# Redesigning a nanobody against phosphoglycolate phosphatase

The target is phosphoglycolate phosphatase from Yersinia pseudotuberculosis serotype I, and the binder is a nanobody. All structures and outcomes here are model predictions, and experiments might show something different.

Target sequence: MVKFKAIRGVAFDLDGTLVDSAPGLARAIDMALAHQGLPAAGEALVSTWIGNGADVLVERALHWAGREHNAQLVAQTRELFDHYYAKTVEQGSQLFPQVKATLAQLAANGLPIGLITNKPTPFVAPLLTSLGIADYFSVIIGGDDVVVKKPHPAPLYLLLGKLGLHAREMLFVGDSRNDIMAAQAAGCPCIGLTYGYNYGEAIATSHPDCVLAHFADLLPAIGLPSLKDQEV

Starting nanobody: QLQLVESGGGLVQAGGSLRLSCTASGRYDGIGWFRQGPGKEREFVALINTARGRIYYADSVKGRFTISRDNAKNTLYLQMNSLKSEDTAVYYCAAFQNDPDSPSDSVYWGKGTRVTVSS

The predicted pose of the binder on its target:
Amino acid sequence: MVKFKAIRGVAFDLDGTLVDSAPGLARAIDMALAHQGLPAAGEALVSTWIGNGADVLVERALHWAGREHNAQLVAQTRELFDHYYAKTVEQGSQLFPQVKATLAQLAANGLPIGLITNKPTPFVAPLLTSLGIADYFSVIIGGDDVVVKKPHPAPLYLLLGKLGLHAREMLFVGDSRNDIMAAQAAGCPCIGLTYGYNYGEAIATSHPDCVLAHFADLLPAIGLPSLKDQEV
Amino acid sequence: QLQLVESGGGLVQAGGSLRLSCTASGRYDGIGWFRQGPGKEREFVALINTARGRIYYADSVKGRFTISRDNAKNTLYLQMNSLKSEDTAVYYCAAFQNDPDSPSDSVYWGKGTRVTVSS
């Protein structure tokens, strides 16, 4: 069913929307903990901490490891995490189902594709290249490209300016209330995905314009043909 | 405050089976089982990341244990088959909340249920 008309561009969040980044993040966190003489958390636990940026991830890892933490210890551990993640960012991460095929269909229909992520800018392009999707994005806004990250609308304003689009023409797709709040504040139509990380709440509680359980369903939502189901 | 109540522990012969249950009083982003054997550190057993729809198992239990959930009852299960004496432990239910406003309060524990596997 078509839910959005007059869409001239589509922008996406990265972690939890396009990419399951838990493996690379977990590897880097455990290496940082090991350097500090602390026990590993493992991917299962780390996956429950993702979505609020690297500082929060580090704080949760330190709390799990039983260390009282302060700004200095968080900063030290964050530096170690960044060092190790530079080595692990391309390892173990996977696209969510049908992401690549869906991006290919958007590109084939002439829609410019943007990326807006709170992930630090240097880690974004290597990850996209390793997953074979870098060439789909005409504009990439990483966490270091703005003064204020999502849920603030600043990254969306920057992307709108770079694409030359009005807010109503750019569909934003994300998996958390940070994404929905940023889109609403910017005046962009938005889709919330159910399969990402949204703080233990259904994404519908942030009132996106549309809620989807499968990434590829965004195609019929904007009036493009559906993908056929494919076994992976 | 999220509360977790485990049940189903007990004494079982090696090679036998047991099912643990954990009922949660509220919502979470992940929920799973940890265990602490005699004289050992607490260790990961199995976890469901509900936000991502992924299930994780420790290598030591893969193929023998199955984690599952009944959403209507907000109850987590651990089906333990082919039990070994090494599986003797107190089993703890743990729930994880990914609250951006409370980064240090991310995990809640049950009181545990004891499993003893006899030879």

Residues are numbered sequentially along each chain, without an antibody numbering scheme. The starting design spans a helical patch and a neighboring loop of the target. Binder F34, F44, L47, Y56 and F96 cover the patch around target A44, L45, T48 and W64, while binder N49 hydrogen bonds to target S47. Binder D29 in CDR1 and A51 in CDR2 meet the loop at target G196 to G200, and binder R52 and R54 form salt bridges with target D20. CDR3 reaches target W49, R60 and H63. Each step applies swaps to the baseline, the best design so far.

Step 1. A51N ranks worse than the starting design, which remains the baseline. Binder A51 rests against target Y197 and shares a backbone hydrogen bond with target G196. With the larger, polar asparagine, the model cannot place the nanobody reliably, so no new contacts explain the result.

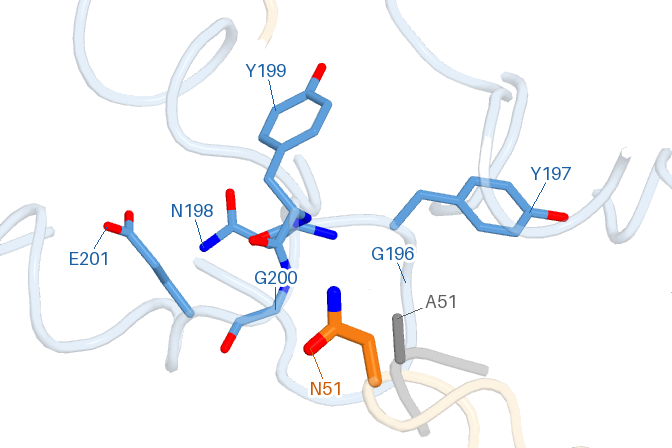
Binder A51N beside target G196 to E201, with the old side chain gray, the new one orange and target residues blue. Throughout, dashed lines are the polar contacts of just the one model drawn; the description keeps to bonds found in a majority of the models.

Step 2. R52L+S106Y makes binding less likely, by the model, and is dropped. Binder L52 gives up the arginine's salt bridge to target D20 and lies against target F96, G196 and Y197. In CDR3, the serine only grazes target W49 and R60, whereas the tyrosine packs against them and hydrogen bonds to target H63 and W64. Binder F34 and L47 lose contact with target L45 and T48, respectively. This step alone cannot assign the cost to either swap.

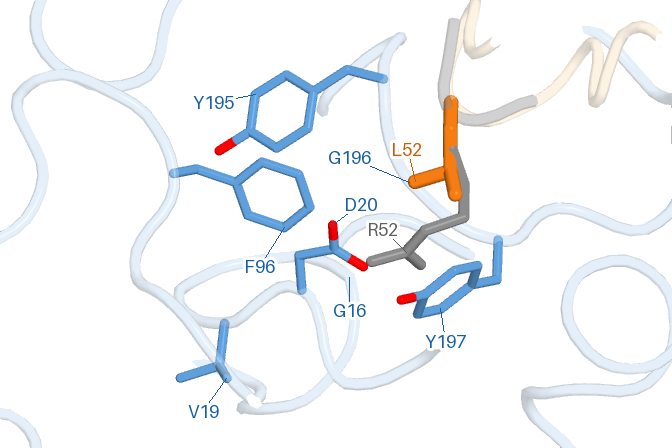
Binder R52L near target D20, F96, G196 and Y197.

Step 3. T50V+R52L+N98V+S104Y ranks far worse, leaving the baseline unchanged. Binder T50 has no lasting target contact, but the swaps remove the side chains that bond to target D20 (binder R52) and to target I50, N52 and R60 (binder N98). They also put a bulky ring near target H63. The new pose is too uncertain to show which change matters.

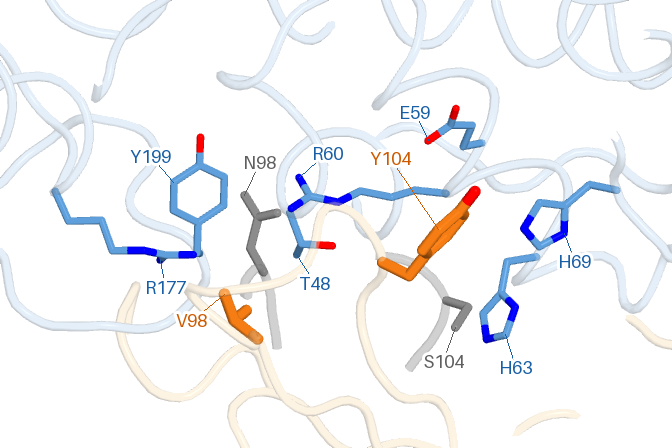
Binder N98V and S104Y with target T48, R60, H63 and Y199.

Step 4. D29I ranks better and becomes the baseline. The CDR1 aspartate touches target Y199 and hydrogen bonds to the backbone of target G200. Isoleucine instead meets target T48, whose methyl group may suit a nonpolar neighbor. Binder Y56 also gains a hydrogen bond to target E43.

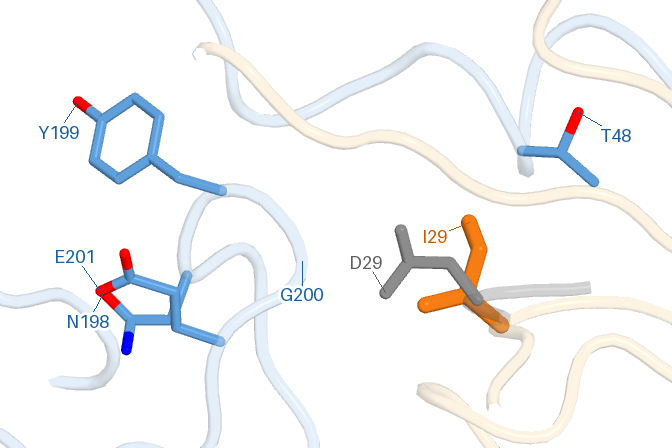
Binder D29I with target T48 and N198 to E201.

Step 5. With I29T, the design ranks worse, so isoleucine stays. Threonine keeps the contact with target T48, hydrogen bonds to its backbone and reaches target Y199, while binder R52 loses target Y197. Since aspartate also trails isoleucine, nonpolar character may be worth more here than a hydrogen bond.

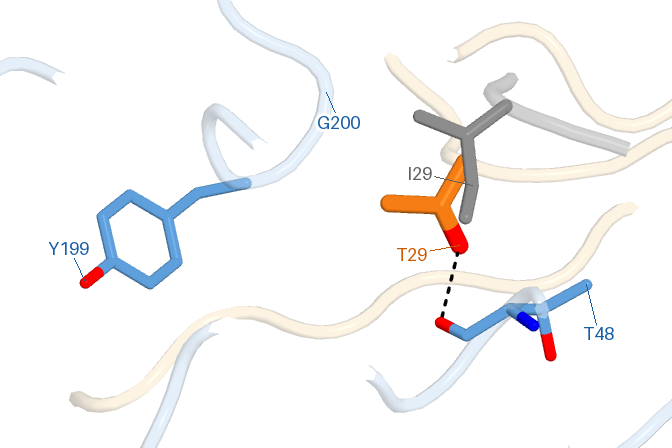
Binder I29T beside target T48, Y199 and G200.

Step 6. L47H+N49H+Y56L+D99Y is far less likely to bind, by the model, and is discarded. In the baseline, binder L47, N49 and Y56 hold target E43, A44, S47 and T48, and the backbone of binder D99 bonds to target R60. No dependable pose emerges. Changing so much of the surface facing one helix may spoil the fit, but no swap is isolated.

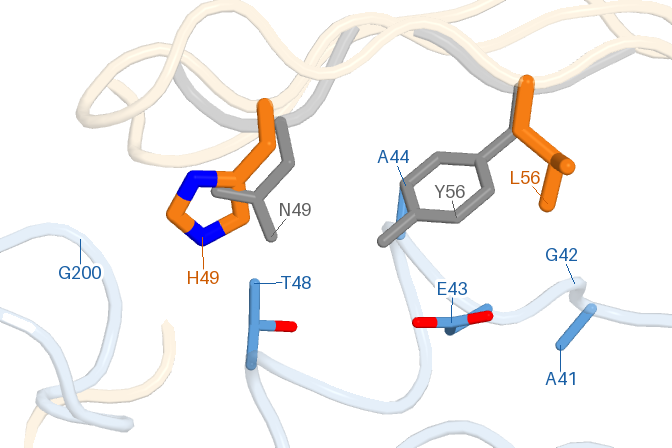
Binder Y56L and N49H near target E43, A44 and T48, with the old binder overlaid on the new pose.

Step 7. R52L alone ranks better and is carried forward. Leucine loses the salt bridge but still touches target D20, F96 and Y197. The aromatic rings plausibly favor a hydrophobic partner, and binder R54 remains to pair with target D20. This casts suspicion on S106Y in step 2, although the baseline has since changed.

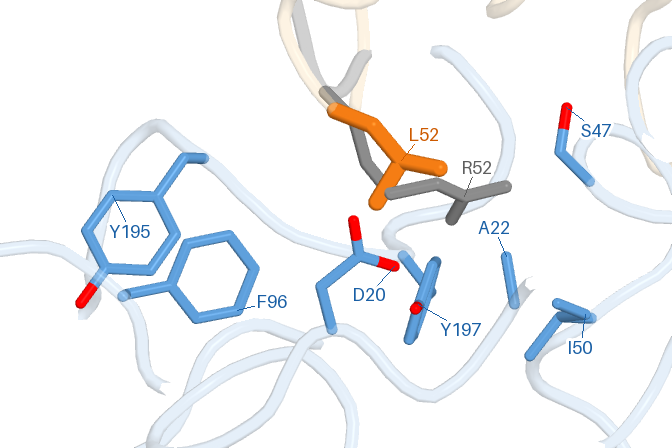
Binder R52L among target D20, S47, F96 and Y197.

Step 8. A51N on this baseline ranks about the same and is not kept. Like alanine, asparagine makes a backbone hydrogen bond to target G196, and its amide finds no partner. Elsewhere, binder Y56 loses its bond to target E43, and binder P100 and S104 lose packing against target Y199 and H63.

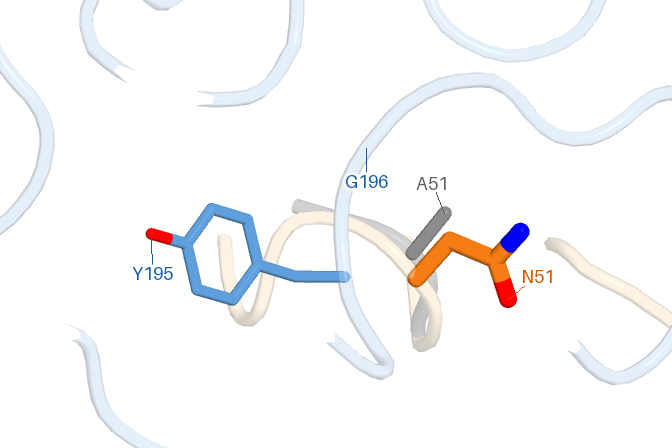
Binder A51N beside target Y195 and G196.

Step 9. A51N+R54K+N98V+S102G is more likely to bind, by the model, and all four swaps enter the baseline. Binder N51 now hydrogen bonds along the target backbone from N198 to E201, a role suited to an amide, while binder L52 takes over the bond to target G196. Binder K54 pairs with target E43 as well as D20. In CDR3, V98 gives up the asparagine's hydrogen bonds and packs against target R60 and Y199. The backbone of binder G102 bonds to target R60, and binder D101 gains a salt bridge to target R177. Glycine's flexibility may help the loop settle, but the gain belongs to the group.

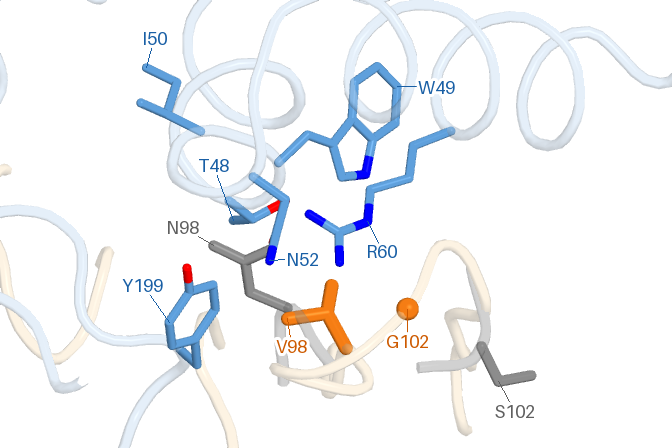
Binder N98V and S102G with target W49, N52, R60 and Y199.

Step 10. R27K+L52F ranks far worse and is set aside. Lysine fails to keep binder R27's hold on target Y199 to E201. Phenylalanine touches target Y195 and Y197 but loses leucine's contacts with target D20, F96 and G196, and neighboring binder N51 loses bonds to target N198 and Y199. Either swap could be loosening the grip on this loop.

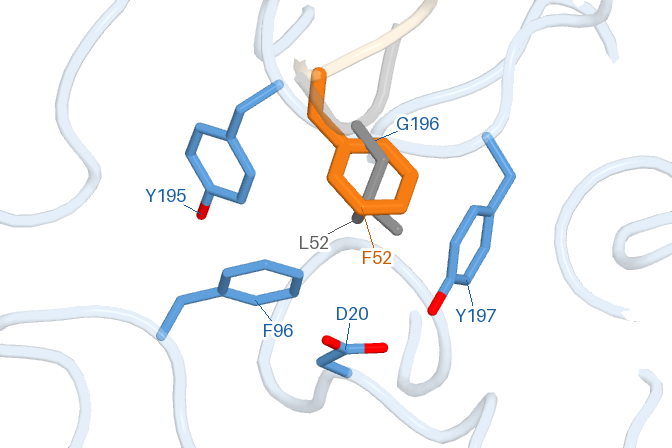
Binder L52F with target D20, F96 and Y195 to Y197.

Step 11. I29A+V98T ranks better, giving a new baseline. Binder A29 stays nonpolar and still touches target T48 and Y199, though no longer G200. Threonine, similar in shape to valine, preserves the packing against target R60 and Y199 and adds a hydrogen bond to the backbone of target T48. That bond may contribute, although the swaps are not tested separately.

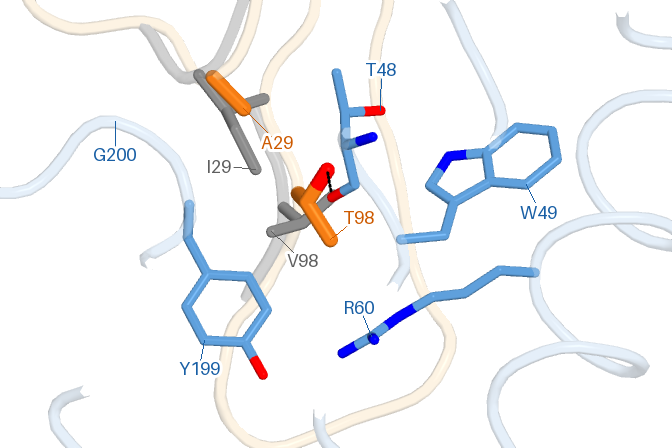
Binder I29A and V98T near target T48, R60 and Y199.

Step 12. N49T+L52V makes binding far less likely, by the model, so the baseline stands. Binder T49 only skims the helix, losing the asparagine's hydrogen bonds to target S47. The shorter binder V52 no longer reaches target F96 or bonds to target G196. Both side chains branch close to the backbone and may lack the necessary reach.

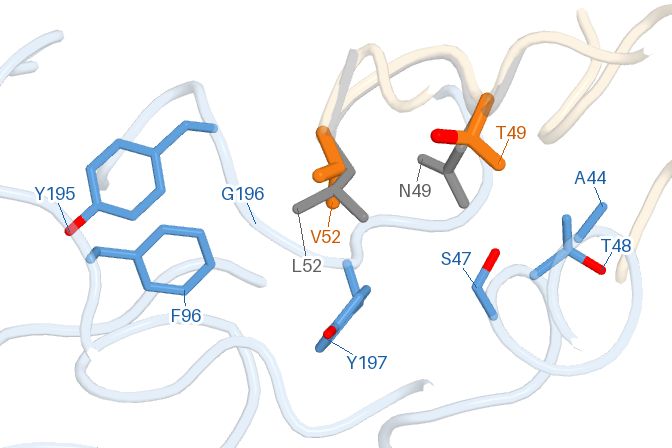
Binder L52V and N49T with target S47, F96, G196 and Y197.

Step 13. N49V+N51D+T98V+D105S ranks far worse and is dropped. Binder V49 touches target A44 but loses the bonds to target S47, and binder V98 loses the bond to target T48. Binder D51 keeps most of its loop bonds, except that to target E201, whose like charge may repel it. Binder S105 trades a hydrogen bond to target W49 for bonds to the backbone of target R60 and W64. Losing the bonds to target S47, as in step 12, is suggestive but not decisive.

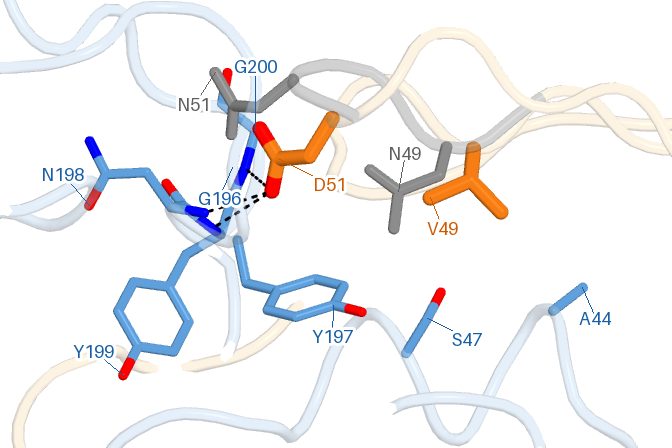
Binder N51D and N49V with target A44, S47 and G196 to G200.

Step 14. S104E leaves the ranking essentially unchanged, and serine is retained. The CDR3 serine has no stable partner, whereas glutamate hydrogen bonds to target H63. The new bond may only repay the cost of taking the carboxylate partly out of water.

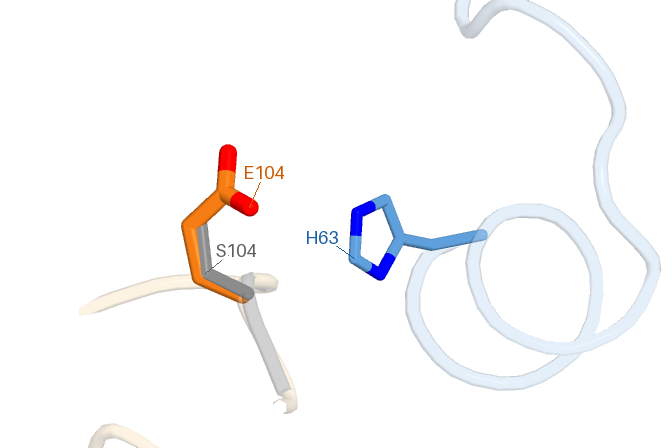
Binder S104E beside target H63.

Step 15. With N51K+D99Q, the design ranks far worse and is rejected. A long, charged lysine replaces the amide that bonds to target N198 to E201. Binder D99 bonds to target R60 through its backbone, and glutamine removes a negative charge near that arginine. Without a trustworthy pose, the cause remains open.

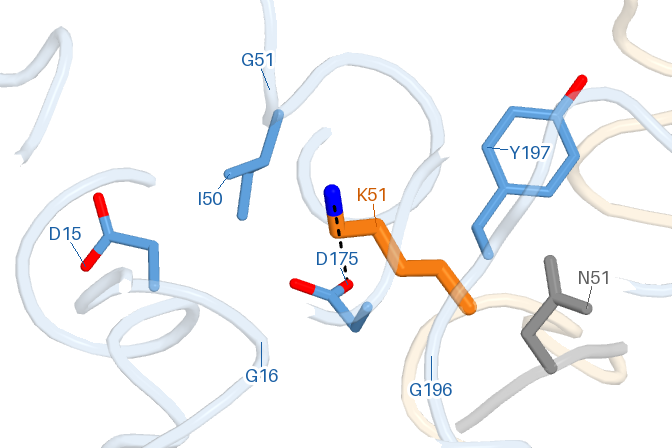
Binder N51K near target D15, D175, G196 and Y197.

Step 16. S106Y alone is far less likely to bind, by the model, so serine stays. Binder S106 has no persistent target contact to lose, yet with tyrosine the model finds no reliable placement. The ring may crowd the target helix or reshape CDR3, which would also fit step 2.

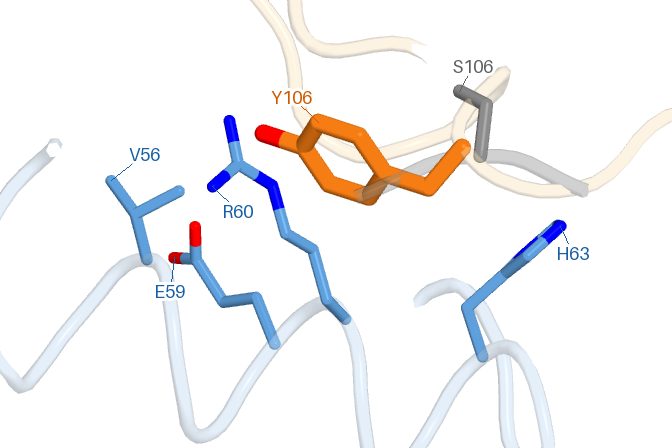
Binder S106Y near target V56, E59, R60 and H63, with the old binder overlaid on the new pose.

Step 17. T98N ranks about level with the baseline and is not adopted. Asparagine keeps threonine's bond to target T48 and adds bonds to target W49, I50, N52 and R60, but binder D101 loses its salt bridge to target R177. These changes may offset each other.

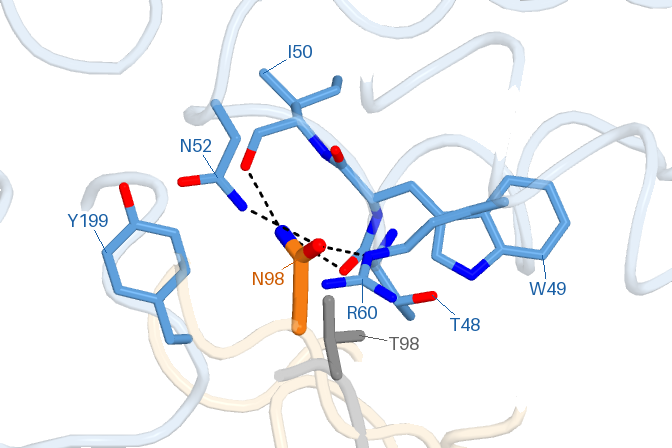
Binder T98N among target T48, W49, I50, N52, R60 and Y199.

The best design comes from step 11 and ranks far better than the start, with a confidently predicted interface. It carries D29A+A51N+R52L+R54K+N98T+S102G.

Final nanobody: QLQLVESGGGLVQAGGSLRLSCTASGRYAGIGWFRQGPGKEREFVALINTNLGKIYYADSVKGRFTISRDNAKNTLYLQMNSLKSEDTAVYYCAAFQTDPDGPSDSVYWGKGTRVTVSS

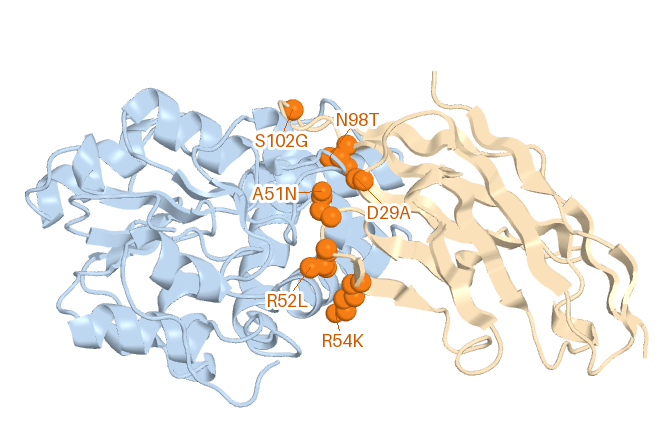
The final complex, with the target pale blue, the binder pale orange and side chains that differ from the start as orange spheres.

The predictions favor a binder that holds both the target's helical patch and its G196 to E201 loop. On the patch, they favor binder N49 hydrogen bonding to target S47, binder F44, L47 and Y56 covering target A44, and a nonpolar residue at binder position 29 against target T48. At the loop, they favor binder L52 against target F96 and Y197, with binder R27 retained. Binder N51 bonds along that loop only once the other swaps of step 9 accompany it. A positive side chain at binder position 54 complements target D20 and E43. In CDR3, threonine and asparagine serve about equally at position 98, alongside binder D101 facing target R177 and binder G102 facing target R60.

The clearest changes to avoid on the binder are tyrosine at position 106 and aspartate or threonine at 29. Replacing N49, placing a charge at 51, or using phenylalanine or valine at 52 also accompanies much poorer predictions, though each is tested only in combination. Extra hydrogen bonds alone do not ensure a better ranking.